Designing a minibinder against mannose-1-phosphate guanylyltransferase 1

The target is bacterial mannose-1-phosphate guanylyltransferase 1, with this sequence: MESSQNGIYLEVGKRPWGEYYVLQDEEYFKLKKIVVNPGQRLSYQYHFKRQEFWTVVKGNAVVTLEGEEHLLGYGESIFIPREAKHRIENRSSETLEFVEVQTGSYFGEDDIVRIEDDYQRD

Our starting minibinder is: MSEEELEQKEYEEIYEILKEAVKEAEEELEEAGEEDELYEELLDGYLLLLALKALAKIAMKYKDISVELLKSMAQHGIEFAERIREKRAAQ

Modelled complex:
Amino acid sequence: MESSQNGIYLEVGKRPWGEYYVLQDEEYFKLKKIVVNPGQRLSYQYHFKRQEFWTVVKGNAVVTLEGEEHLLGYGESIFIPREAKHRIENRSSETLEFVEVQTGSYFGEDDIVRIEDDYQRD
Amino acid sequence: MSEEELEQKEYEEIYEILKEAVKEAEEELEEAGEEDELYEELLDGYLLLLALKALAKIAMKYKDISVELLKSMAQHGIEFAERIREKRAAQ
């Protein structure tokens, strides 16, 4: 039973790698909290019509940005420009949480180009 | 003043800082105009600050993001927008 018990969240969703919580969804920006389970990673992807700003709020992240790895701990941030290839990974045994700020003109799934995806293989 | 009242005032201060930063970014965007080589970067900075202002309002109401974390995010966003303005001024 999902029900209206999302609390302050507009949407709560599950993914193979963890969960997401939508905090706000506006015409020109979207705010999410993303939870990444131990050992999991998101797809390596890019998109044309939005940029993203990520801040770690729990745990430690390994962010690959245009092929270069960046280690982010609590309170550290990284900016994801339009068309930049990016991925976030949780290489630890603890939960990773980060806040994702998306800004731009369009947030649809058809703007995403996925290069590598752990969960679509077979 | 209780710890909760002090914390609430800190959230409000961050919100006001972001509100002023949004105003400054908007003015720079309007002054530059769409033909400026840095217009899209200025727009990106403005939209980031606008989103952070919205996040601050959520944090003030629900306290789901700590004051320290929100301050850090605001600082990074303001610095990003300032770098674009500095780049434009150096042209």
């Amino acid at each position: 039973m999902e029900s209206s018990q999302n609390g302050i969240y507009l949407e709560v969703g599950k993914r193979p790698w963890g969960e997401y919580y939508v905090l706000q969804d506006e015409e020109y920006f979207k705010l999410k909290k993303i939870v990444v389970n131990p050992g999991q990673r998101l797809s390596y992807q890019y998109h044309f019509k939005r940029q993203e700003f990520w801040t770690v709020v729990k745990g430690n992240a390994v962010v690959t940005l245009e092929g270069e790895e960046h280690l982010l701990g609590y309170g550290e941030s990284i900016f994801i420009p339009r068309e930049a290839k990016h991925r976030i990974e949780n290489r630890s045994s603890e939960t990773l949480e980060f806040v994702e700020v998306q800004t731009g003109s369009y947030f649809g799934e058809d703007d995403i180009v996925r290069i590598e995806d752990d969960y679509q293989r077979d | 003043m209780s710890e909760e009242e002090l914390e609430q005032k800190e959230y409000e201060e961050i919100y006001e800082i972001l509100k002023e930063a949004v105003k400054e970014a908007e003015e720079e965007l309007e002054e530059a105009g769409e033909e400026d080589e840095l217009y899209e970067e200025l727009l990106d900075g403005y939209l980031l600050l606008l989103a952070l202002k919205a996040l601050a309002k959520i944090a003030m109401k629900y306290k789901d993001i700590s004051v320290e974390l929100l301050k850090s995010m605001a600082q990074h966003g303001i610095e990003f927008a300032e770098r674009i303005r500095e780049k434009r001024a150096a042209q």

All structures and binding effects here are computed, and none has been tested experimentally.

1. Per the model, Y62->N + L69->F probably impairs recognition of the target, compared with the template, our best design so far. The binder's loop-adjacent Y62 rests on target I8, and L69, in helix 3, on target V57. The mutant cannot be placed reliably, and we cannot separate the two changes.

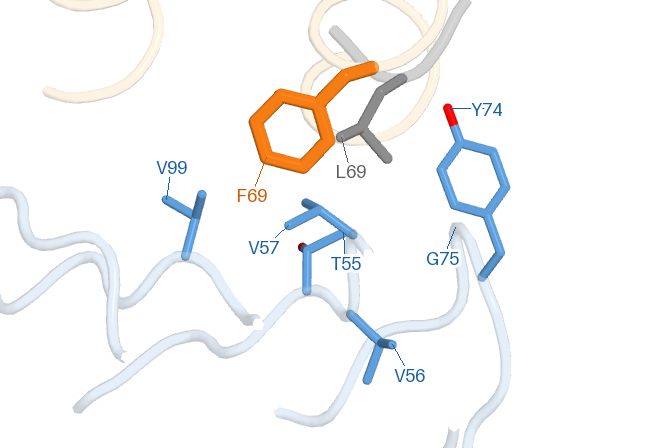
L69->F near target T55, V57 and Y74, with the old side chain in gray, the new one in orange and target residues in blue. Each close-up shows one of several predicted models, with close polar atoms joined by dashes; a bond that most other predictions lack is treated as absent in the text.

2. The L47->G + A51->Y mutant is predicted to bind less avidly than the template. In the binder's helix 2, L47 lies against target Y28 and T103, and A51 against target F29. No dependable binding mode emerges. Glycine removes a side chain and tyrosine may crowd F29, so either could be responsible.

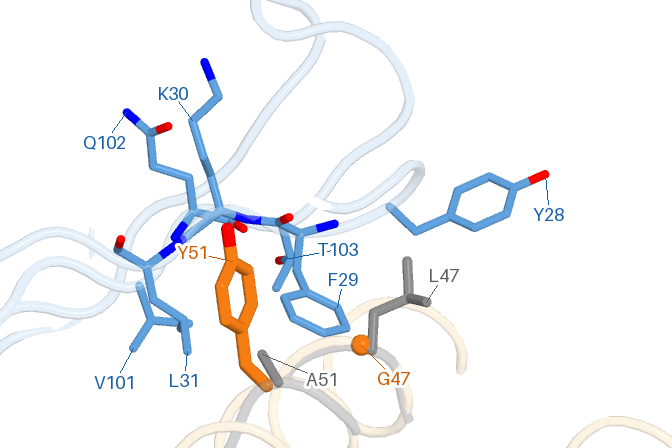
L47->G + A51->Y overlaid on the template's pose, near target Y28, F29 and T103.

3. The D44->P mutant's predicted binding underperforms the template's. D44, in helix 2, forms a salt bridge with target R82 and a backbone hydrogen bond to target Q51. Proline has neither a charge nor a backbone NH, which may explain why the docking becomes uncertain.

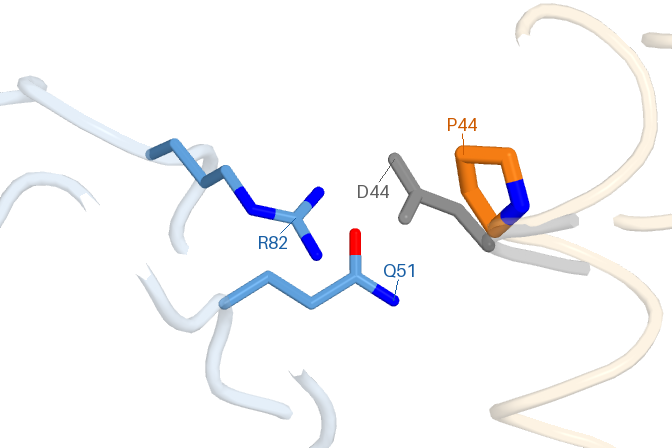
D44->P overlaid on the template's pose, beside target Q51 and R82.

4. Per the model, D44->N probably lowers affinity. Asparagine keeps roughly aspartate's shape and has an ordinary backbone, yet the complex is again poorly defined. That points to the negative charge facing target R82 as the important feature.

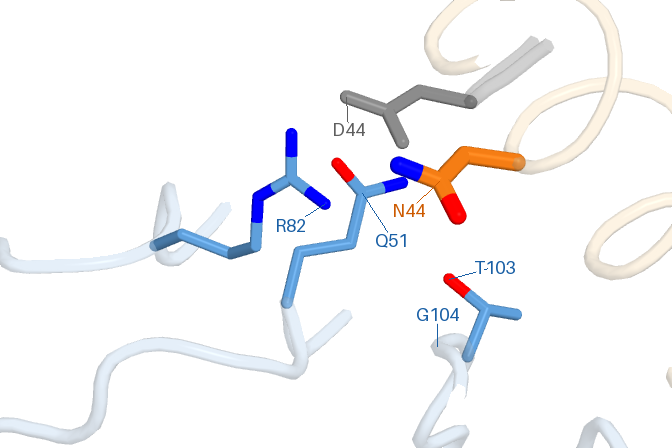
D44->N near target Q51 and R82.

5. The A51->M + S72->N mutant is predicted to be a weaker binder than the template. A51 meets target F29, while S72, in helix 3, hydrogen-bonds to the backbone of target G75. Both replacements are larger and may not fit, but with no settled pose we cannot single one out.

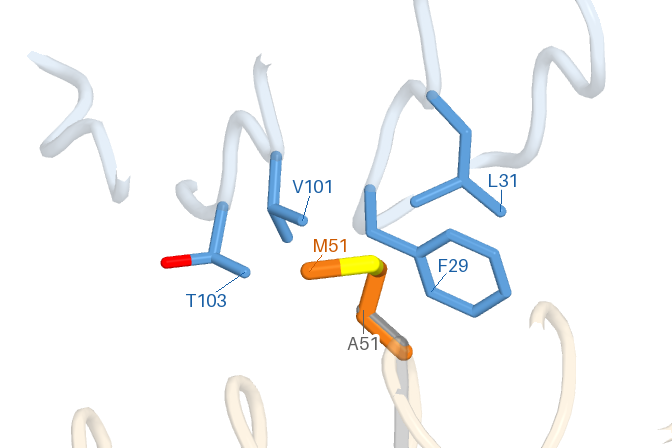
A51->M overlaid on the template's pose, near target F29 and L31.

6. In the K63->R + F80->Y mutant, the binder's modeled hold is stronger. Loop position 63 makes no lasting target contact with either residue. In helix 3, Y80 keeps phenylalanine's contact with target F79 and adds a hydrogen bond to target Q51. That bond is a plausible contributor, though neither change is tested alone. We carry both into the template.

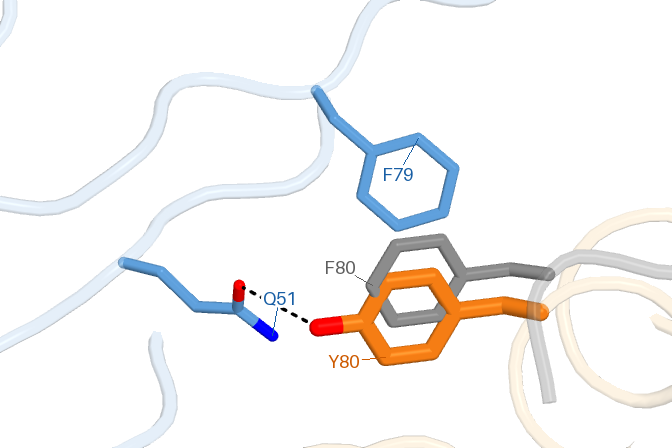
F80->Y beside target Q51 and F79.

7. Per the model, L69->H probably impairs recognition. In this template, L69 sits against target T55 and V57, and with histidine the binder finds no convincing position. A rigid, polar ring seems ill suited to that largely nonpolar spot.

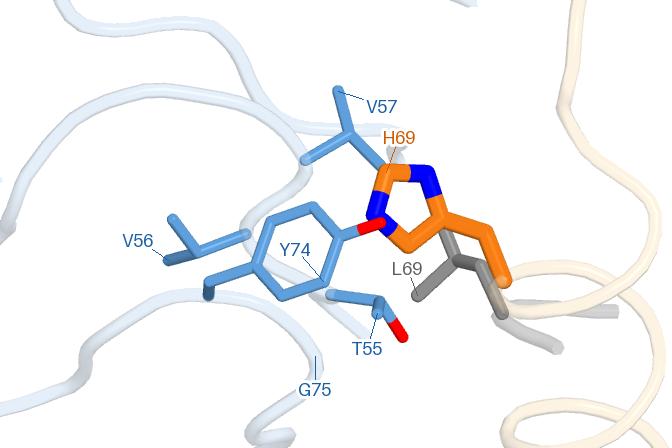
L69->H near target T55, V57 and G75.

8. The D64->F mutant is expected to bind far more avidly than the template. D64, in the loop between helices 2 and 3, only grazes target I8 and L23, whereas phenylalanine settles against both. The gain presumably comes from covering these hydrophobic side chains with a ring in place of a charge. F64 joins the template.

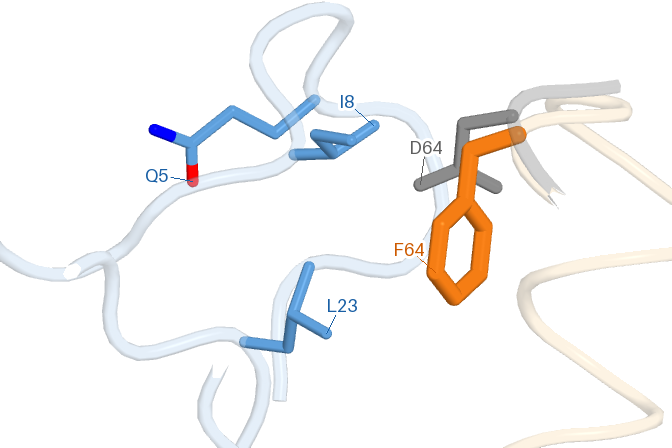
D64->F near target I8 and L23.

9. The L48->Q mutant's predicted binding falls far below the template's. L48, in helix 2, nestles among target F53, F79 and V101. Glutamine leaves the placement unresolved, probably because burying an amide among nonpolar side chains is costly.

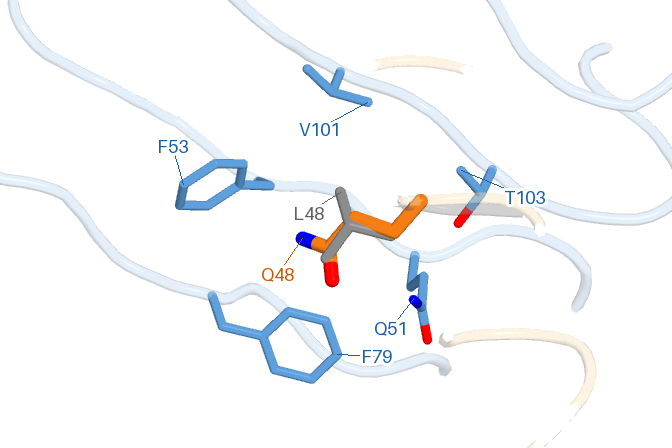
L48->Q near target F53, F79 and V101.

10. Per the model, L50->I + I58->V probably lowers affinity sharply. Both sit in helix 2. I50 still meets target F29, but the shorter V58 keeps target Q24 and loses L23. Elsewhere, binder L48 lets go of target V101, and binder Y80 loses its hydrogen bond to Q51. The pair may shift how the binder sits, though we cannot divide the blame.

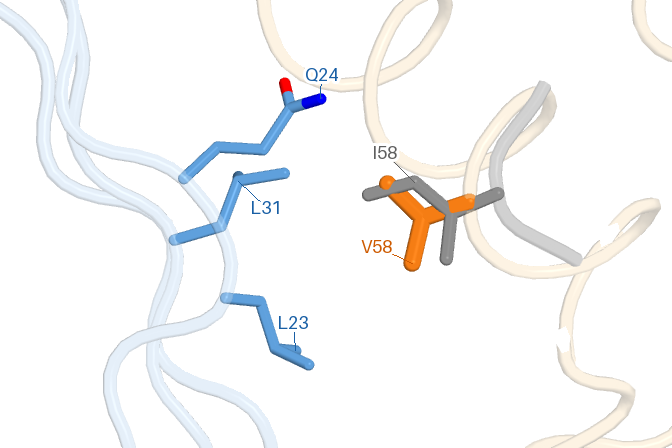
I58->V near target L23, Q24 and L31.

11. The D44->N + L55->V mutant is predicted to be a much weaker binder than the template. It gives up the charge that pairs with target R82 and shortens a helix 2 side chain resting on target L31. No reliable complex results. D44->N was already unfavorable in the starting design, so the share due to L55->V is unknown.

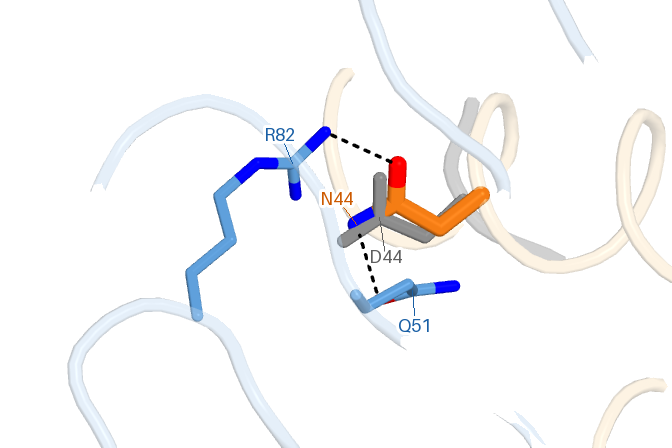
D44->N beside target Q51 and R82.

12. In the E37->P + Q75->E mutant, the binder's modeled hold is essentially unchanged. Neither loop position 37 nor helix 3 position 75 consistently touches the target, before or after, which fits the outcome. We keep the template.

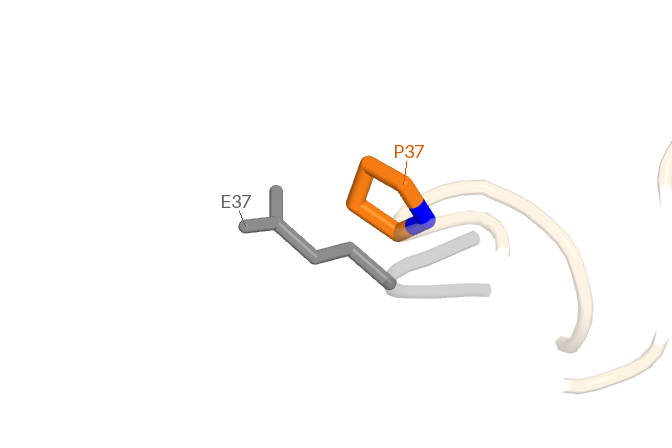
E37->P, with no target residue close enough to be drawn.

13. Per the model, L69->V probably enhances recognition. Leucine touches target T55, V57 and G75; valine keeps G75, drops T55 and V57, and picks up Y74. Binder I58 also loses target Q24. These contacts do not clearly explain the gain, but after the mutants carrying phenylalanine and histidine here, we might infer that a compact side chain fits best. V69 enters the template.

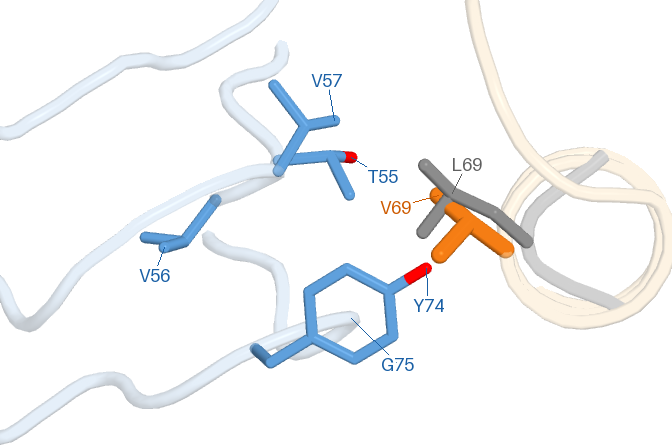
L69->V near target T55, V57, Y74 and G75.

14. The H76->L mutant is expected to bind about as well as the template. In helix 3, histidine touches target F53, S77 and F79, while leucine touches only F53. Perhaps a more hydrophobic contact offsets the narrower reach. The template keeps H76.

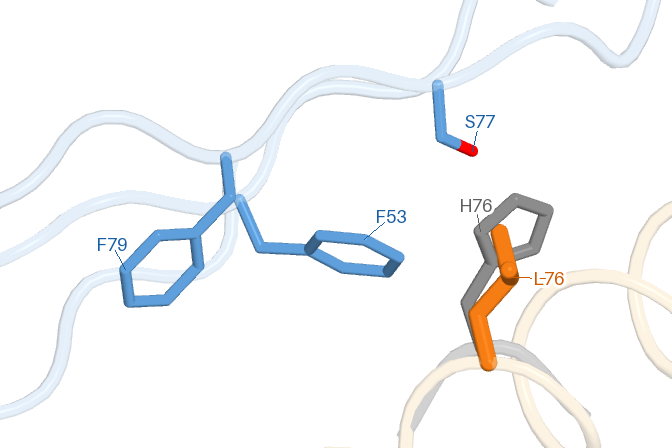
H76->L near target F53, S77 and F79.

15. The D44->K mutant's predicted binding is far poorer than the template's. Aspartate touches target Q51 and pairs with R82; lysine would bring a like charge toward that arginine, and the model cannot dock the binder with any certainty. As with proline and asparagine, losing the acid seems to be the problem.

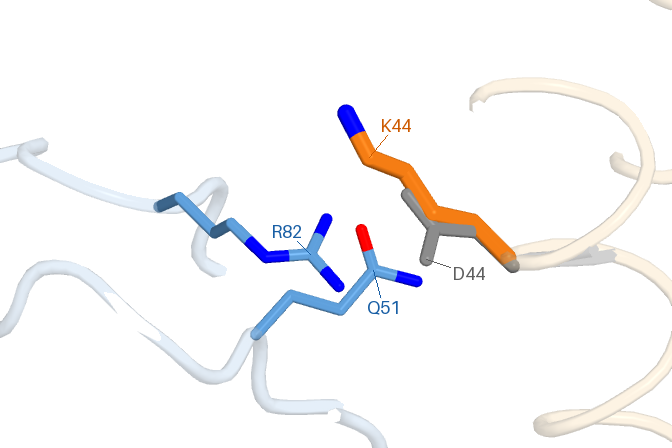
D44->K overlaid on the template's pose, beside target Q51 and R82.

16. Per the model, Y62->G probably does not alter affinity. Tyrosine leans on target I8, which glycine merely brushes, and binder Y80 loses its hydrogen bond to target Q51. Binder F64 may cover I8 well enough by itself, and the Y80 bond appears dispensable in this setting. We retain Y62.

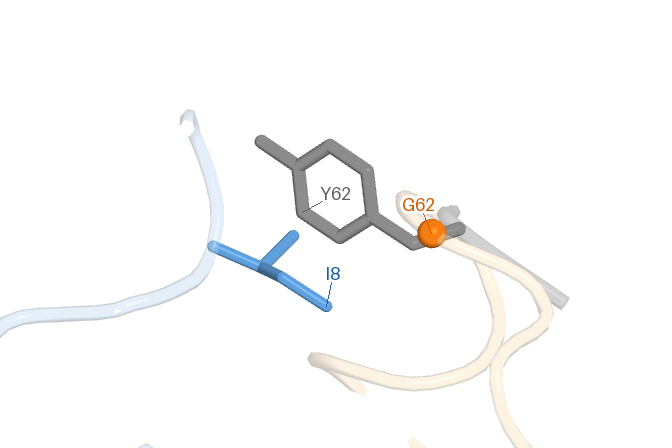
Y62->G beside target I8.

17. The L48->Y + I65->V mutant is predicted to be a weaker binder than the template. Y48 keeps target F53 but trades F79 for V101, and V65, in the loop, only skims target V57 and V99, where isoleucine sat against V57. Binder F64 gains target Y9 and K33, and binder E68 gains Y74. However, binder L52, L55 and V69 lose target F53, V99 and G75, respectively. The rearrangement seems to cost more than it gains, and either change could drive it.

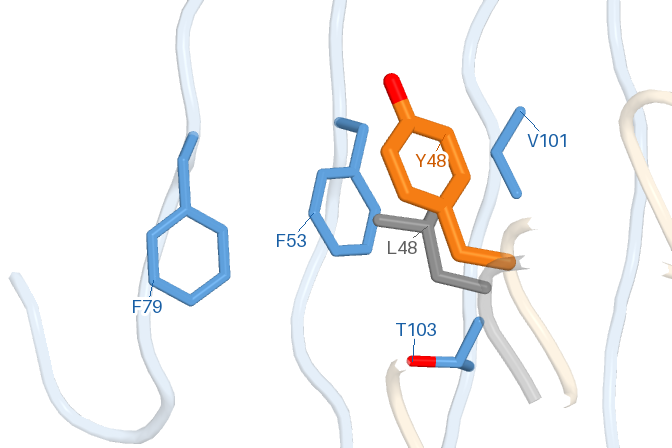
L48->Y near target F53, F79 and V101.

The best design overall is mutant 13, which carries K63->R + D64->F + L69->V + F80->Y. It is predicted to bind far better than the starting design, with a confidently modeled interface.

Its sequence is: MSEEELEQKEYEEIYEILKEAVKEAEEELEEAGEEDELYEELLDGYLLLLALKALAKIAMKYRFISVEVLKSMAQHGIEYAERIREKRAAQ

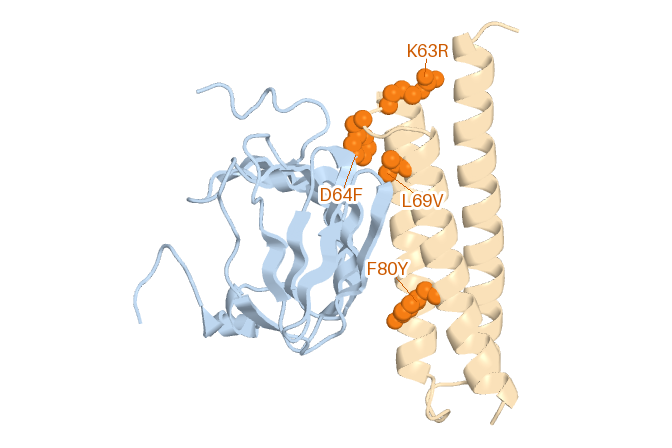
The final complex, with the target in pale blue, the binder in pale orange and side chains that differ from the start as orange spheres.

So what does this target want? The predictions favor hydrophobic coverage of its strands, with an acid at binder position 44 to meet target R82. Along binder helix 2, they favor L48 against target F53 and F79, supported by L47, L50, A51, L55 and I58 across target Y28, F29, L31 and L23, although those supporting positions were changed only in pairs. In the binder's loop, phenylalanine at 64 over target I8 and L23 gives the largest predicted gain. In helix 3, the predictions favor a compact valine at 69 beside target Y74 and G75 and, less certainly, tyrosine at 80 by target F79 and Q51.

Binder positions 37, 62, 75 and 76 tolerate the changes in mutants 12, 14 and 16. The predictions argue against removing or reversing the charge at 44, putting a polar amide at 48 or histidine at 69, and, more tentatively, enlarging A51 or trimming I58.